# Substitutions in a nanobody designed against a nonstructural protein

Target, nonstructural protein: MIHYQFSIYDSKAGAYLPPFILPREEMAIRTFGDCINATDHQFSLHPEDYTLFRLGTWDDETARFTPEANGPHPVGNGVEFIRHQSPDYDHAAETSQDPKLETFSHEPSVLTSATGSNSTE

Starting nanobody, numbered sequentially: QVQLQESGGGLVQAGGSLRLSCKASGIKFSEAFTTWYRQAPGKERELVALITTRGGTFTVDSVKGRFTISRDNVQNTVYLEMNNLKPEDTAVYYCNAYNRRSRESYWGQGTQVTVSS

Folding the sequences together gives this model.
């Protein structure tokens, strides 16, 4: 099965964050969007600084990574995923395919943590 | 049908300036994630700058402060203003528009920029 490799570019650090693999781009879009809209995730504090990129594919039958032919392919910047004043259309369109997030790929810490519990300080 | 057309490239001396244009039909740049890439001879195509659907911009460190990306929604055109050009900036410059809904990536034909020393 083909999986997709992603990273998030942090424009203030000038670097791509540790990459992660998900079975579908729609899962990466949804999870990144959830991080952007979380109460105290670092992506939600400065959404303009974070850009989601697709890096290539991974084949779980051969363990082969194949990079995007033209380098990291941009998917979207964090400001495009803001929901609280956002056009519902952009986010709803991102869920037009199977929206179910599967757990068979582990979710990388960059998407799930960014100190989500810190909002209670 | 989506079409992107780059223009504005050419030959310029080091320290000079150029303004590239990417004009679109079949897609609105206000609704697409738009990126400039460049490819020098014998090298991989690399990211240069991007503009979000909401107008936020970013440029890579190697061109920061020298290149500016912008968008004119009325003309449906994205620009790359390049100042203080260096020979290392010599490349074919490509415009990309990405529709996340369809997962379709659209490329222009490219425009040559040559910076003489």
């Amino acid at each position: 099965m083909i999986h997709y490799q992603f990273s998030i570019y942090d424009s203030k650090a000038g670097a791509y964050l540790p990459p992660f693999i998900l079975p579908r781009e729609e899962m990466a879009i949804r999870t990144f969007g959830d991080c952007i809209n979380a109460t105290d995730h670092q992506f939600s504090l400065h959404p303009e600084d974070y850009t989601l990129f697709r890096l290539g594919t991974w084949d779980d039958e051969t363990a082969r990574f194949t990079p995007e032919a033209n380098g990291p392919h941009p998917v979207g910047n964090g400001v495009e995923f803001i929901r609280h004043q956002s056009p519902d259309y952009d986010h709803a369109a991102e869920t037009s395919q199977d929206p179910k997030l599967e757990t068979f790929s582990h979710e990388p810490s960059v998407l799930t943590s960014a100190t989500g519990s810190n909002s209670t300080e | 049908q989506v079409q992107l057309q780059e223009s504005g490239g050419g030959l310029v001396q080091a320290g000079g300036s150029l303004r590239l244009s990417c004009k679109a039909s079949g897609i609105k740049f206000s609704e697409a994630f738009t990126t400039w890439y460049r490819q020098a001879p014998g090298k991989e195509r690399e990211l240069v700058a991007l503009i979000t659907t909401r107008g936020g911009t970013f440029t890579v460190d190697s061109v920061k402060g020298r290149f500016t990306i912008s968008r004119d929604n009325v003309q449906n055109t994205v620009y790359l203003e390049m100042n203080n050009l260096k020979p290392e900036d010599t490349a074919v410059y490509y415009c990309n528009a990405y529709n996340r809904r369809s997962r379709e990536s659209y490329w222009g034909q490219g425009t040559q920029v040559t910076v003489s020393s």

All structures described here, and every gain, loss or lack of change, are computed predictions rather than measurements.

(1) F33N, in CDR1, ranks far worse than the starting nanobody, which remains the parent sequence. Binder Phe33 lies against target Thr51, Pro74, Val75, Gly76, Asn77 and Glu80, whereas the variant cannot be placed reliably on the target. This parent probably depends on the broad ring to cover a surface that a small, polar amide cannot.

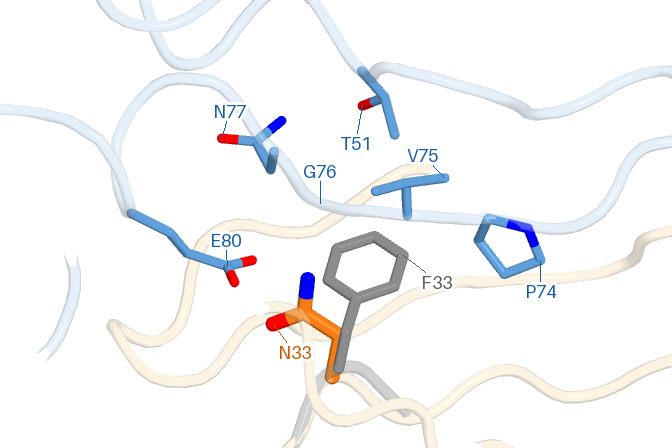
F33N overlaid on the parent pose, with the old side chain gray, the new one orange, and target Thr51, Pro74 to Asn77 and Glu80 blue. The close-ups each come from a single predicted structure, whose polar contacts are dashed; some don't hold up in repeat predictions, and the text doesn't count them.

(2) T35K/F58Y is expected to be a much weaker binder and is discarded. In the parent, framework Thr35 touches target Pro74, and CDR2 Phe58 meets target Tyr9 and Ser11. The variant has no dependable binding mode. A long, charged lysine may fit poorly against proline, but its effect cannot be separated from that of the added tyrosine hydroxyl.

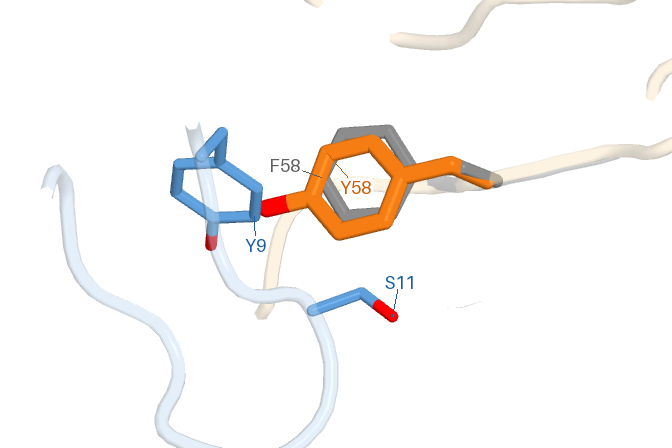
F58Y overlaid on the parent pose, beside target Tyr9 and Ser11.

(3) F29L outperforms the parent in silico and is carried forward. Neither phenylalanine nor the smaller leucine at this CDR1 position makes a persistent contact with the target, so the contacts do not explain the gain.

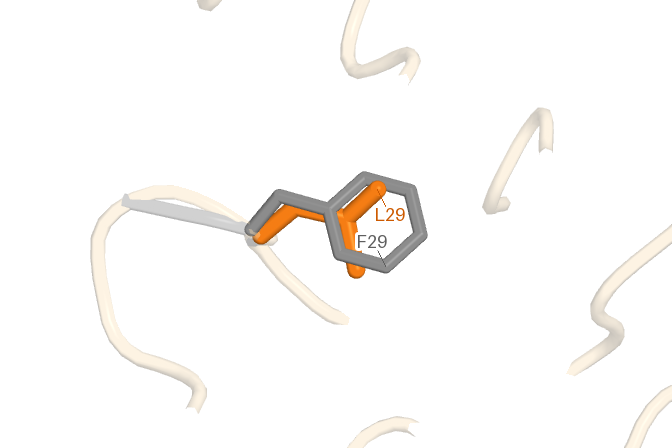
F29L, with the earlier binder overlaid on the new pose and no target residue near enough to draw.

(4) T52F/G56V, in CDR2, ranks better and becomes the parent sequence. Binder Thr52 touches target Asn77, Val79 and Glu80; Phe52 gives up Val79 but reaches Thr51 and Gly76 as well. Binder Val56 rests on target Asn77 and Val79, where glycine has no lasting contact. The pose shifts: binder Leu50 meets target Pro74, the backbone of binder Arg54 hydrogen-bonds to target Glu80, and binder Phe33 loses target Thr51, Pro74 and Asn77. The added nonpolar bulk appears to move part of the packing from CDR1 to CDR2, although neither substitution can be credited alone.

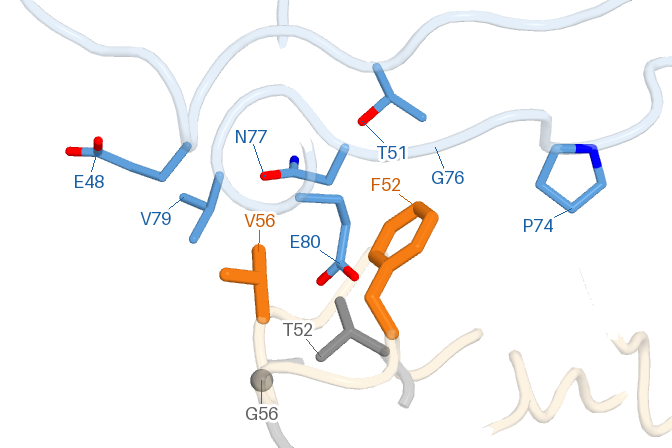
T52F/G56V with target Glu48, Thr51, Pro74, Gly76, Asn77, Val79 and Glu80.

(5) With Y98H, in CDR3, the nanobody is expected to be a weaker binder, so tyrosine is retained. Binder Tyr98 leans on target His73, while His98 has no stable partner. The salt bridge from binder Arg103 to target Glu26 also disappears, although binder Leu47 gains target Pro74. The shorter side chain may be unable to hold this loop against the target.

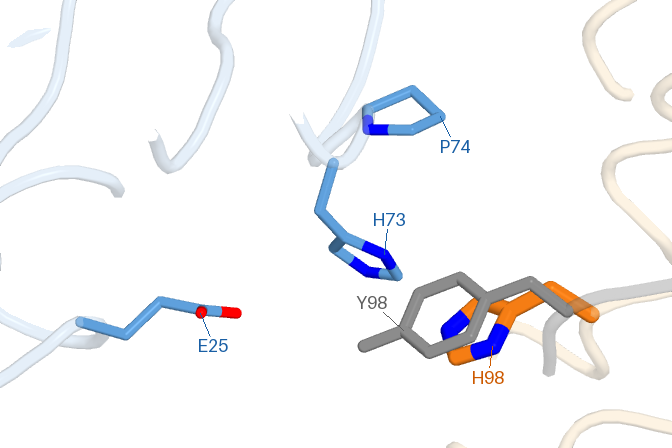
Y98H with target Glu25, His73 and Pro74.

(6) F52L/R54Q underperforms in silico by a wide margin and is dropped. In the parent, Phe52 covers target Thr51, Gly76, Asn77 and Glu80, and binder Arg54 lies along target Val79 and Glu80. No convincing complex is predicted for the variant. Loss of the flat ring, of the positive charge near the glutamate, or of both may unseat CDR2.

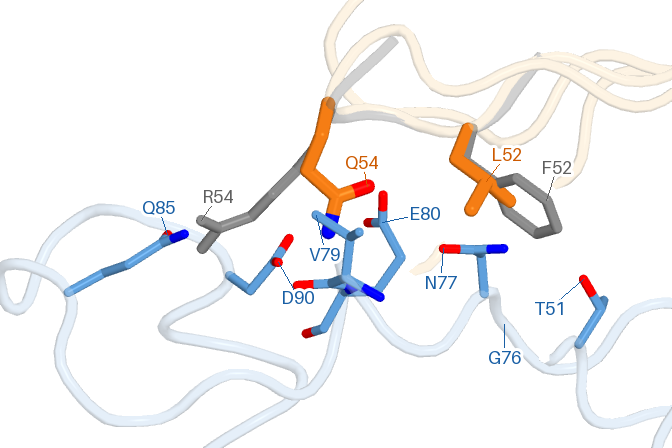
F52L/R54Q overlaid on the parent pose, with target residues including Thr51, Gly76, Asn77, Val79 and Glu80.

(7) T53R/R54Q ranks worse, leaving the parent unchanged. The hydrogen bond from binder Thr53 to target Glu80 becomes a salt bridge from Arg53. Binder Gln54 still touches that glutamate but lacks the backbone hydrogen bond to it and the contact with target Val79. The new ion pair apparently does not make up for these losses, perhaps because charged groups are costly to remove from water.

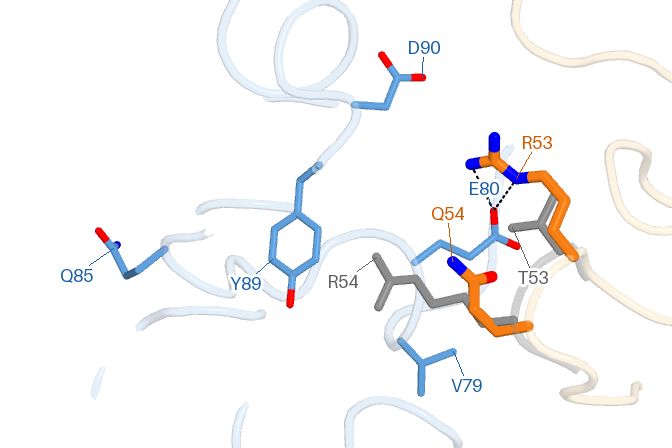
T53R/R54Q with target Val79, Glu80, Gln85, Tyr89 and Asp90.

(8) F33T/F58L/S105D is expected to be a stronger binder and is adopted as the parent sequence. Binder Thr33 touches target Pro74, in place of the phenylalanine's contacts with Val75 and Gly76. Binder Leu58 keeps target Tyr9 and Phe53 and adds Thr51. Unlike the serine it replaces, binder Asp105 contacts target His73 and hydrogen-bonds to it. Elsewhere, binder Tyr98 gains a hydrogen bond to target Glu25, and binder Arg100 meets target Ile29 and bonds to the Val75 backbone, while the hydrogen bonds from CDR2 to target Glu80 are lost. Better seating of CDR3 may underlie the gain, but no single substitution is isolated. A small residue at binder position 33 may be tolerated here, in contrast to variant 1, because Phe52 now covers much of the same surface.

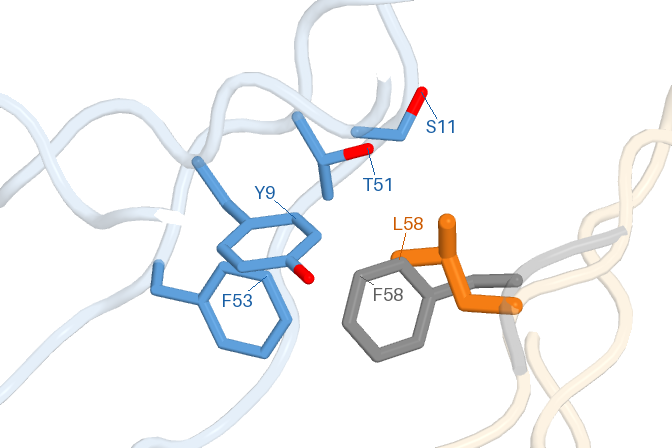
F58L with target Tyr9, Ser11, Thr51 and Phe53.

(9) The T53S/V56K variant underperforms in silico and is not kept. Threonine and serine at binder position 53 both only graze target Glu80. Binder Lys56 contacts target Glu48 instead of the valine's partners, Asn77 and Val79. Binder Phe52, Arg54 and Leu58 also lose some packing, while the framework gains contacts. A compact nonpolar residue plausibly suits target Val79 better than lysine does, though the serine may share the blame.

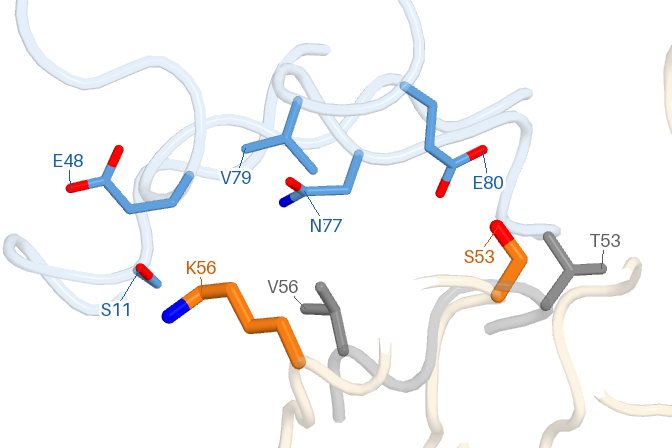
T53S/V56K with target Ser11, Glu48, Asn77, Val79 and Glu80.

(10) F52L/R100L ranks far worse and is rejected. Arg100 of the parent lies against target Ile29, Val75 and Phe81, hydrogen-bonds to the Val75 backbone and forms a salt bridge with Glu80. Leucine can supply neither polar interaction, and the variant has no reliable pose. The binder's Phe52 ring is also removed, as in variant 6, so either loss could be responsible.

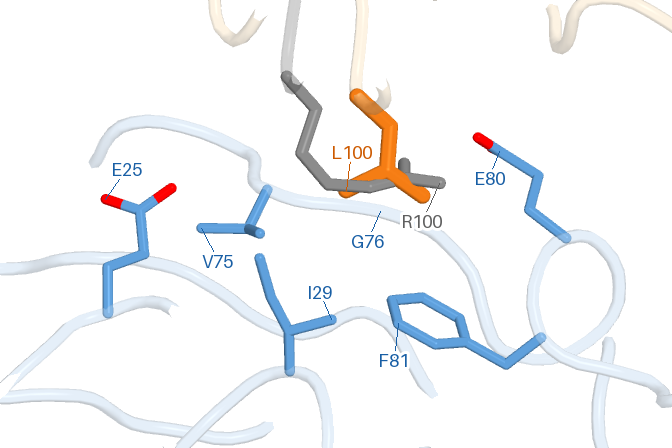
R100L with target Glu25, Ile29, Val75, Gly76, Glu80 and Phe81.

(11) Weaker binding is expected for K28I/R101E/R103G, and the parent stands. Binder positions 28 and 101 have no sustained target contact before or after. Binder Arg103 forms a salt bridge with target Glu25, despite the nearby positive charge of target Arg54, and glycine abolishes this contact. The lost ion pair may account for the decline, as may the reduced positive charge of a binder facing several glutamates.

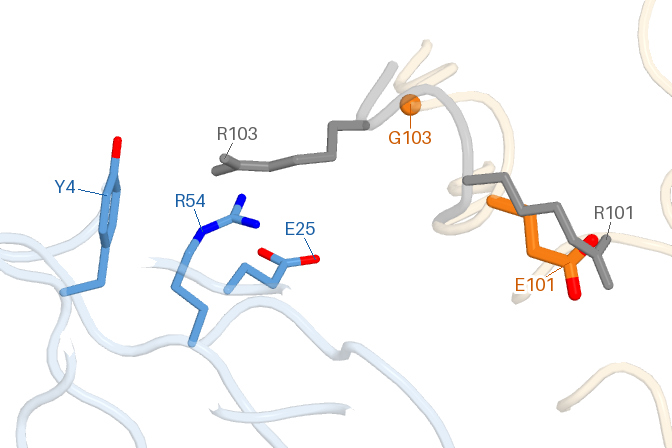
R101E/R103G with target Tyr4, Glu25 and Arg54.

(12) N99R/S102T ranks about level with the parent and is not carried forward. Neither CDR3 position engages the target consistently with the old or the new side chain, which fits the neutral result.

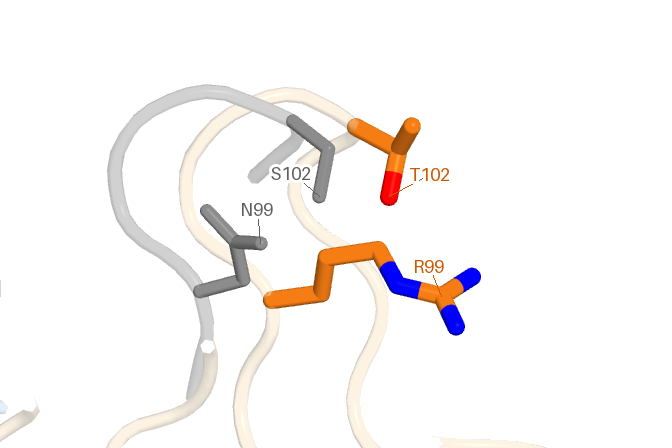
N99R/S102T, with no target residue near enough to draw.

(13) In silico, R54I/Y98N greatly underperforms the parent and is set aside. Binder Ile54 preserves the arginine's contacts with target Val79 and Glu80. Binder Tyr98, however, rests on target His73 and hydrogen-bonds to target Glu25 and Arg54, whereas Asn98 merely brushes the histidine. Binder Thr33 also loses target Pro74, and binder Arg100 loses target Ile29. As in variant 5, a shorter residue at position 98 seems to lack the necessary reach, although the charge removed at binder position 54 may matter too.

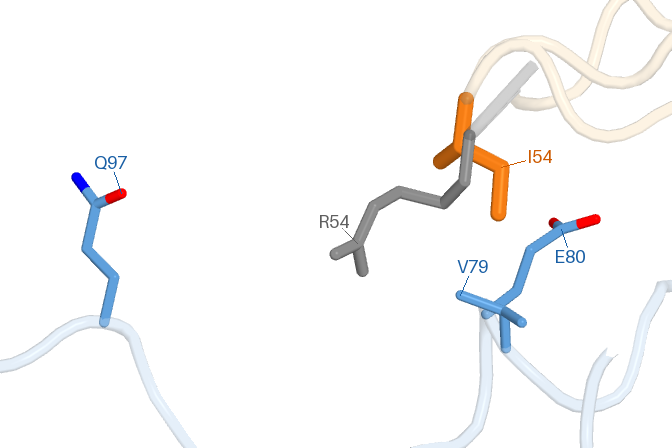
R54I with target Val79, Glu80 and Gln97.

(14) A32Y/T53S/S102T is expected to be a far weaker binder and is discarded. Binder positions 32 and 102 still make no steady contact, and position 53 stays at the fringe of target Glu80, so direct contacts do not explain the large drop. The effect may be indirect: the framework gains contacts, while binder Phe52 loses target Pro74, binder Leu58 loses target Thr51, and binder Arg100 loses its hydrogen bond to the target backbone.

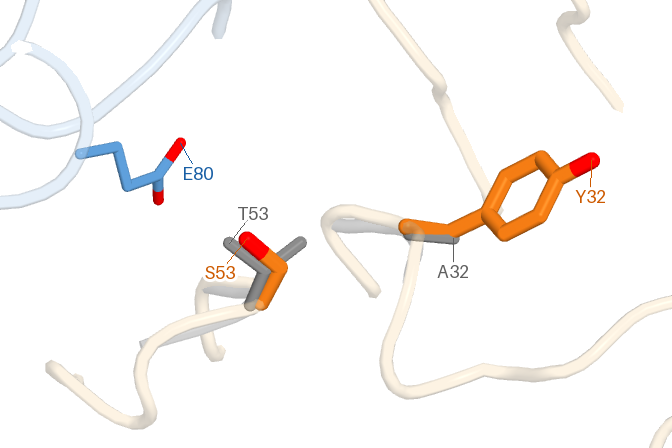
A32Y/T53S with target Glu80.

(15) F52M/L58F/R103Y ranks much worse, and the parent is retained. No trustworthy pose emerges. The variant replaces the binder ring lying on target Thr51, Pro74, Gly76, Asn77 and Glu80 with a flexible chain, restores a bulkier residue beside target Tyr9 and Phe53, and removes the charge paired with target Glu25. Together with variants 6 and 10, this suggests a dependence on binder Phe52, though none of them changes it alone.

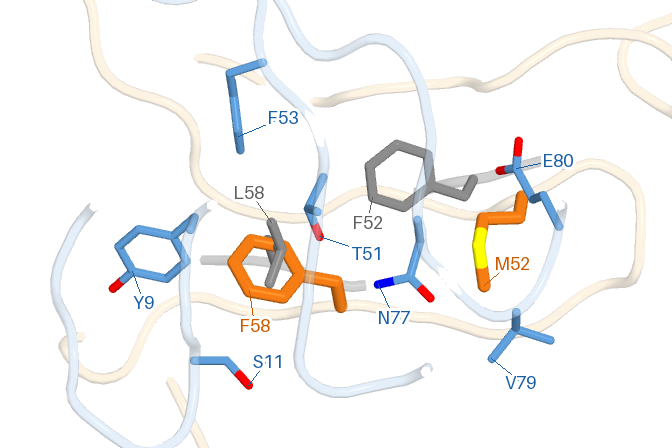
F52M/L58F with target Tyr9, Ser11, Thr51, Phe53, Asn77, Val79 and Glu80.

(16) L58H/R103G underperforms heavily in silico and is dropped. Binder Leu58 spans target Tyr9, Thr51 and Phe53, but His58 retains only Tyr9. Binder Gly103 again forfeits the salt bridge to target Glu25, and binder Asp105 loses its packing against target His73. Polar histidine probably suits the largely aromatic patch less well than leucine, which would compound the losses in CDR3.

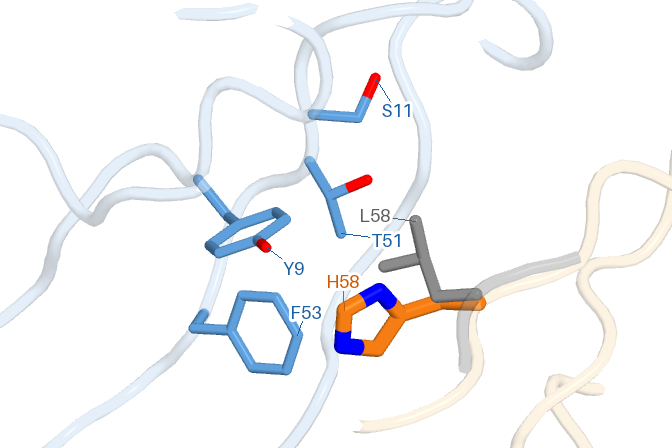
L58H with target Tyr9, Ser11, Thr51 and Phe53.

(17) K28I alone is expected to bind about as well as the parent and is not adopted. Neither residue at this CDR1 position holds a contact with the target. The decline in variant 11 therefore more likely arises from R101E, R103G or both.

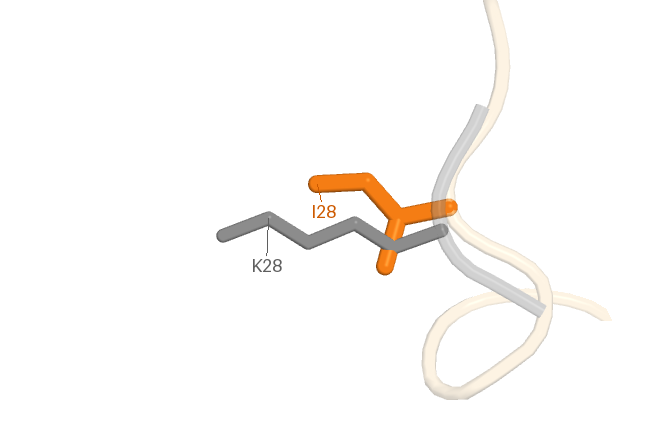
K28I, with no target residue near enough to draw.

The best design overall is variant 8, which carries F29L/F33T/T52F/G56V/F58L/S105D. It ranks far better than the starting nanobody, and its interface is predicted with confidence.

Final sequence: QVQLQESGGGLVQAGGSLRLSCKASGIKLSEATTTWYRQAPGKERELVALIFTRGVTLTVDSVKGRFTISRDNVQNTVYLEMNNLKPEDTAVYYCNAYNRRSREDYWGQGTQVTVSS

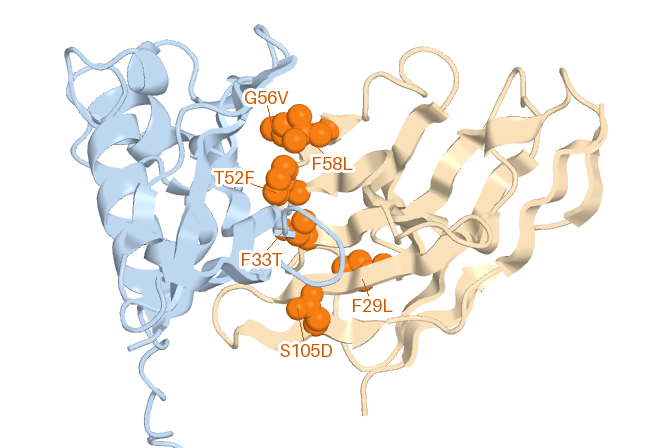
The whole final complex, with the target pale blue, the binder pale orange and side chains that differ from the start as orange spheres.

Against this target, the predictions favor nonpolar packing from CDR2 combined with polar anchoring from CDR3. In CDR2, they favor an aromatic ring at position 52 over target Thr51, Pro74, Gly76, Asn77 and Glu80, a compact hydrophobic residue at 56 against target Asn77 and Val79, and leucine at 58 against target Tyr9, Thr51 and Phe53. Binder Arg54 borders this patch at target Val79 and Glu80. In CDR3, they favor tyrosine at 98 to reach target Glu25, Arg54 and His73, arginines at 100 and 103 to pair with target Glu80 and Glu25 respectively, and a hydrogen-bonding aspartate at 105 beside target His73. Binder Leu29 also helps, without a steady contact.

Most of these preferences are inferred from combined substitutions. With that caveat, the predictions argue against shortening binder Tyr98, replacing Phe52, removing the contacting arginines, putting charged or polar residues at 56 or 58, and shrinking residue 33 unless another side chain covers the surface around target Gly76.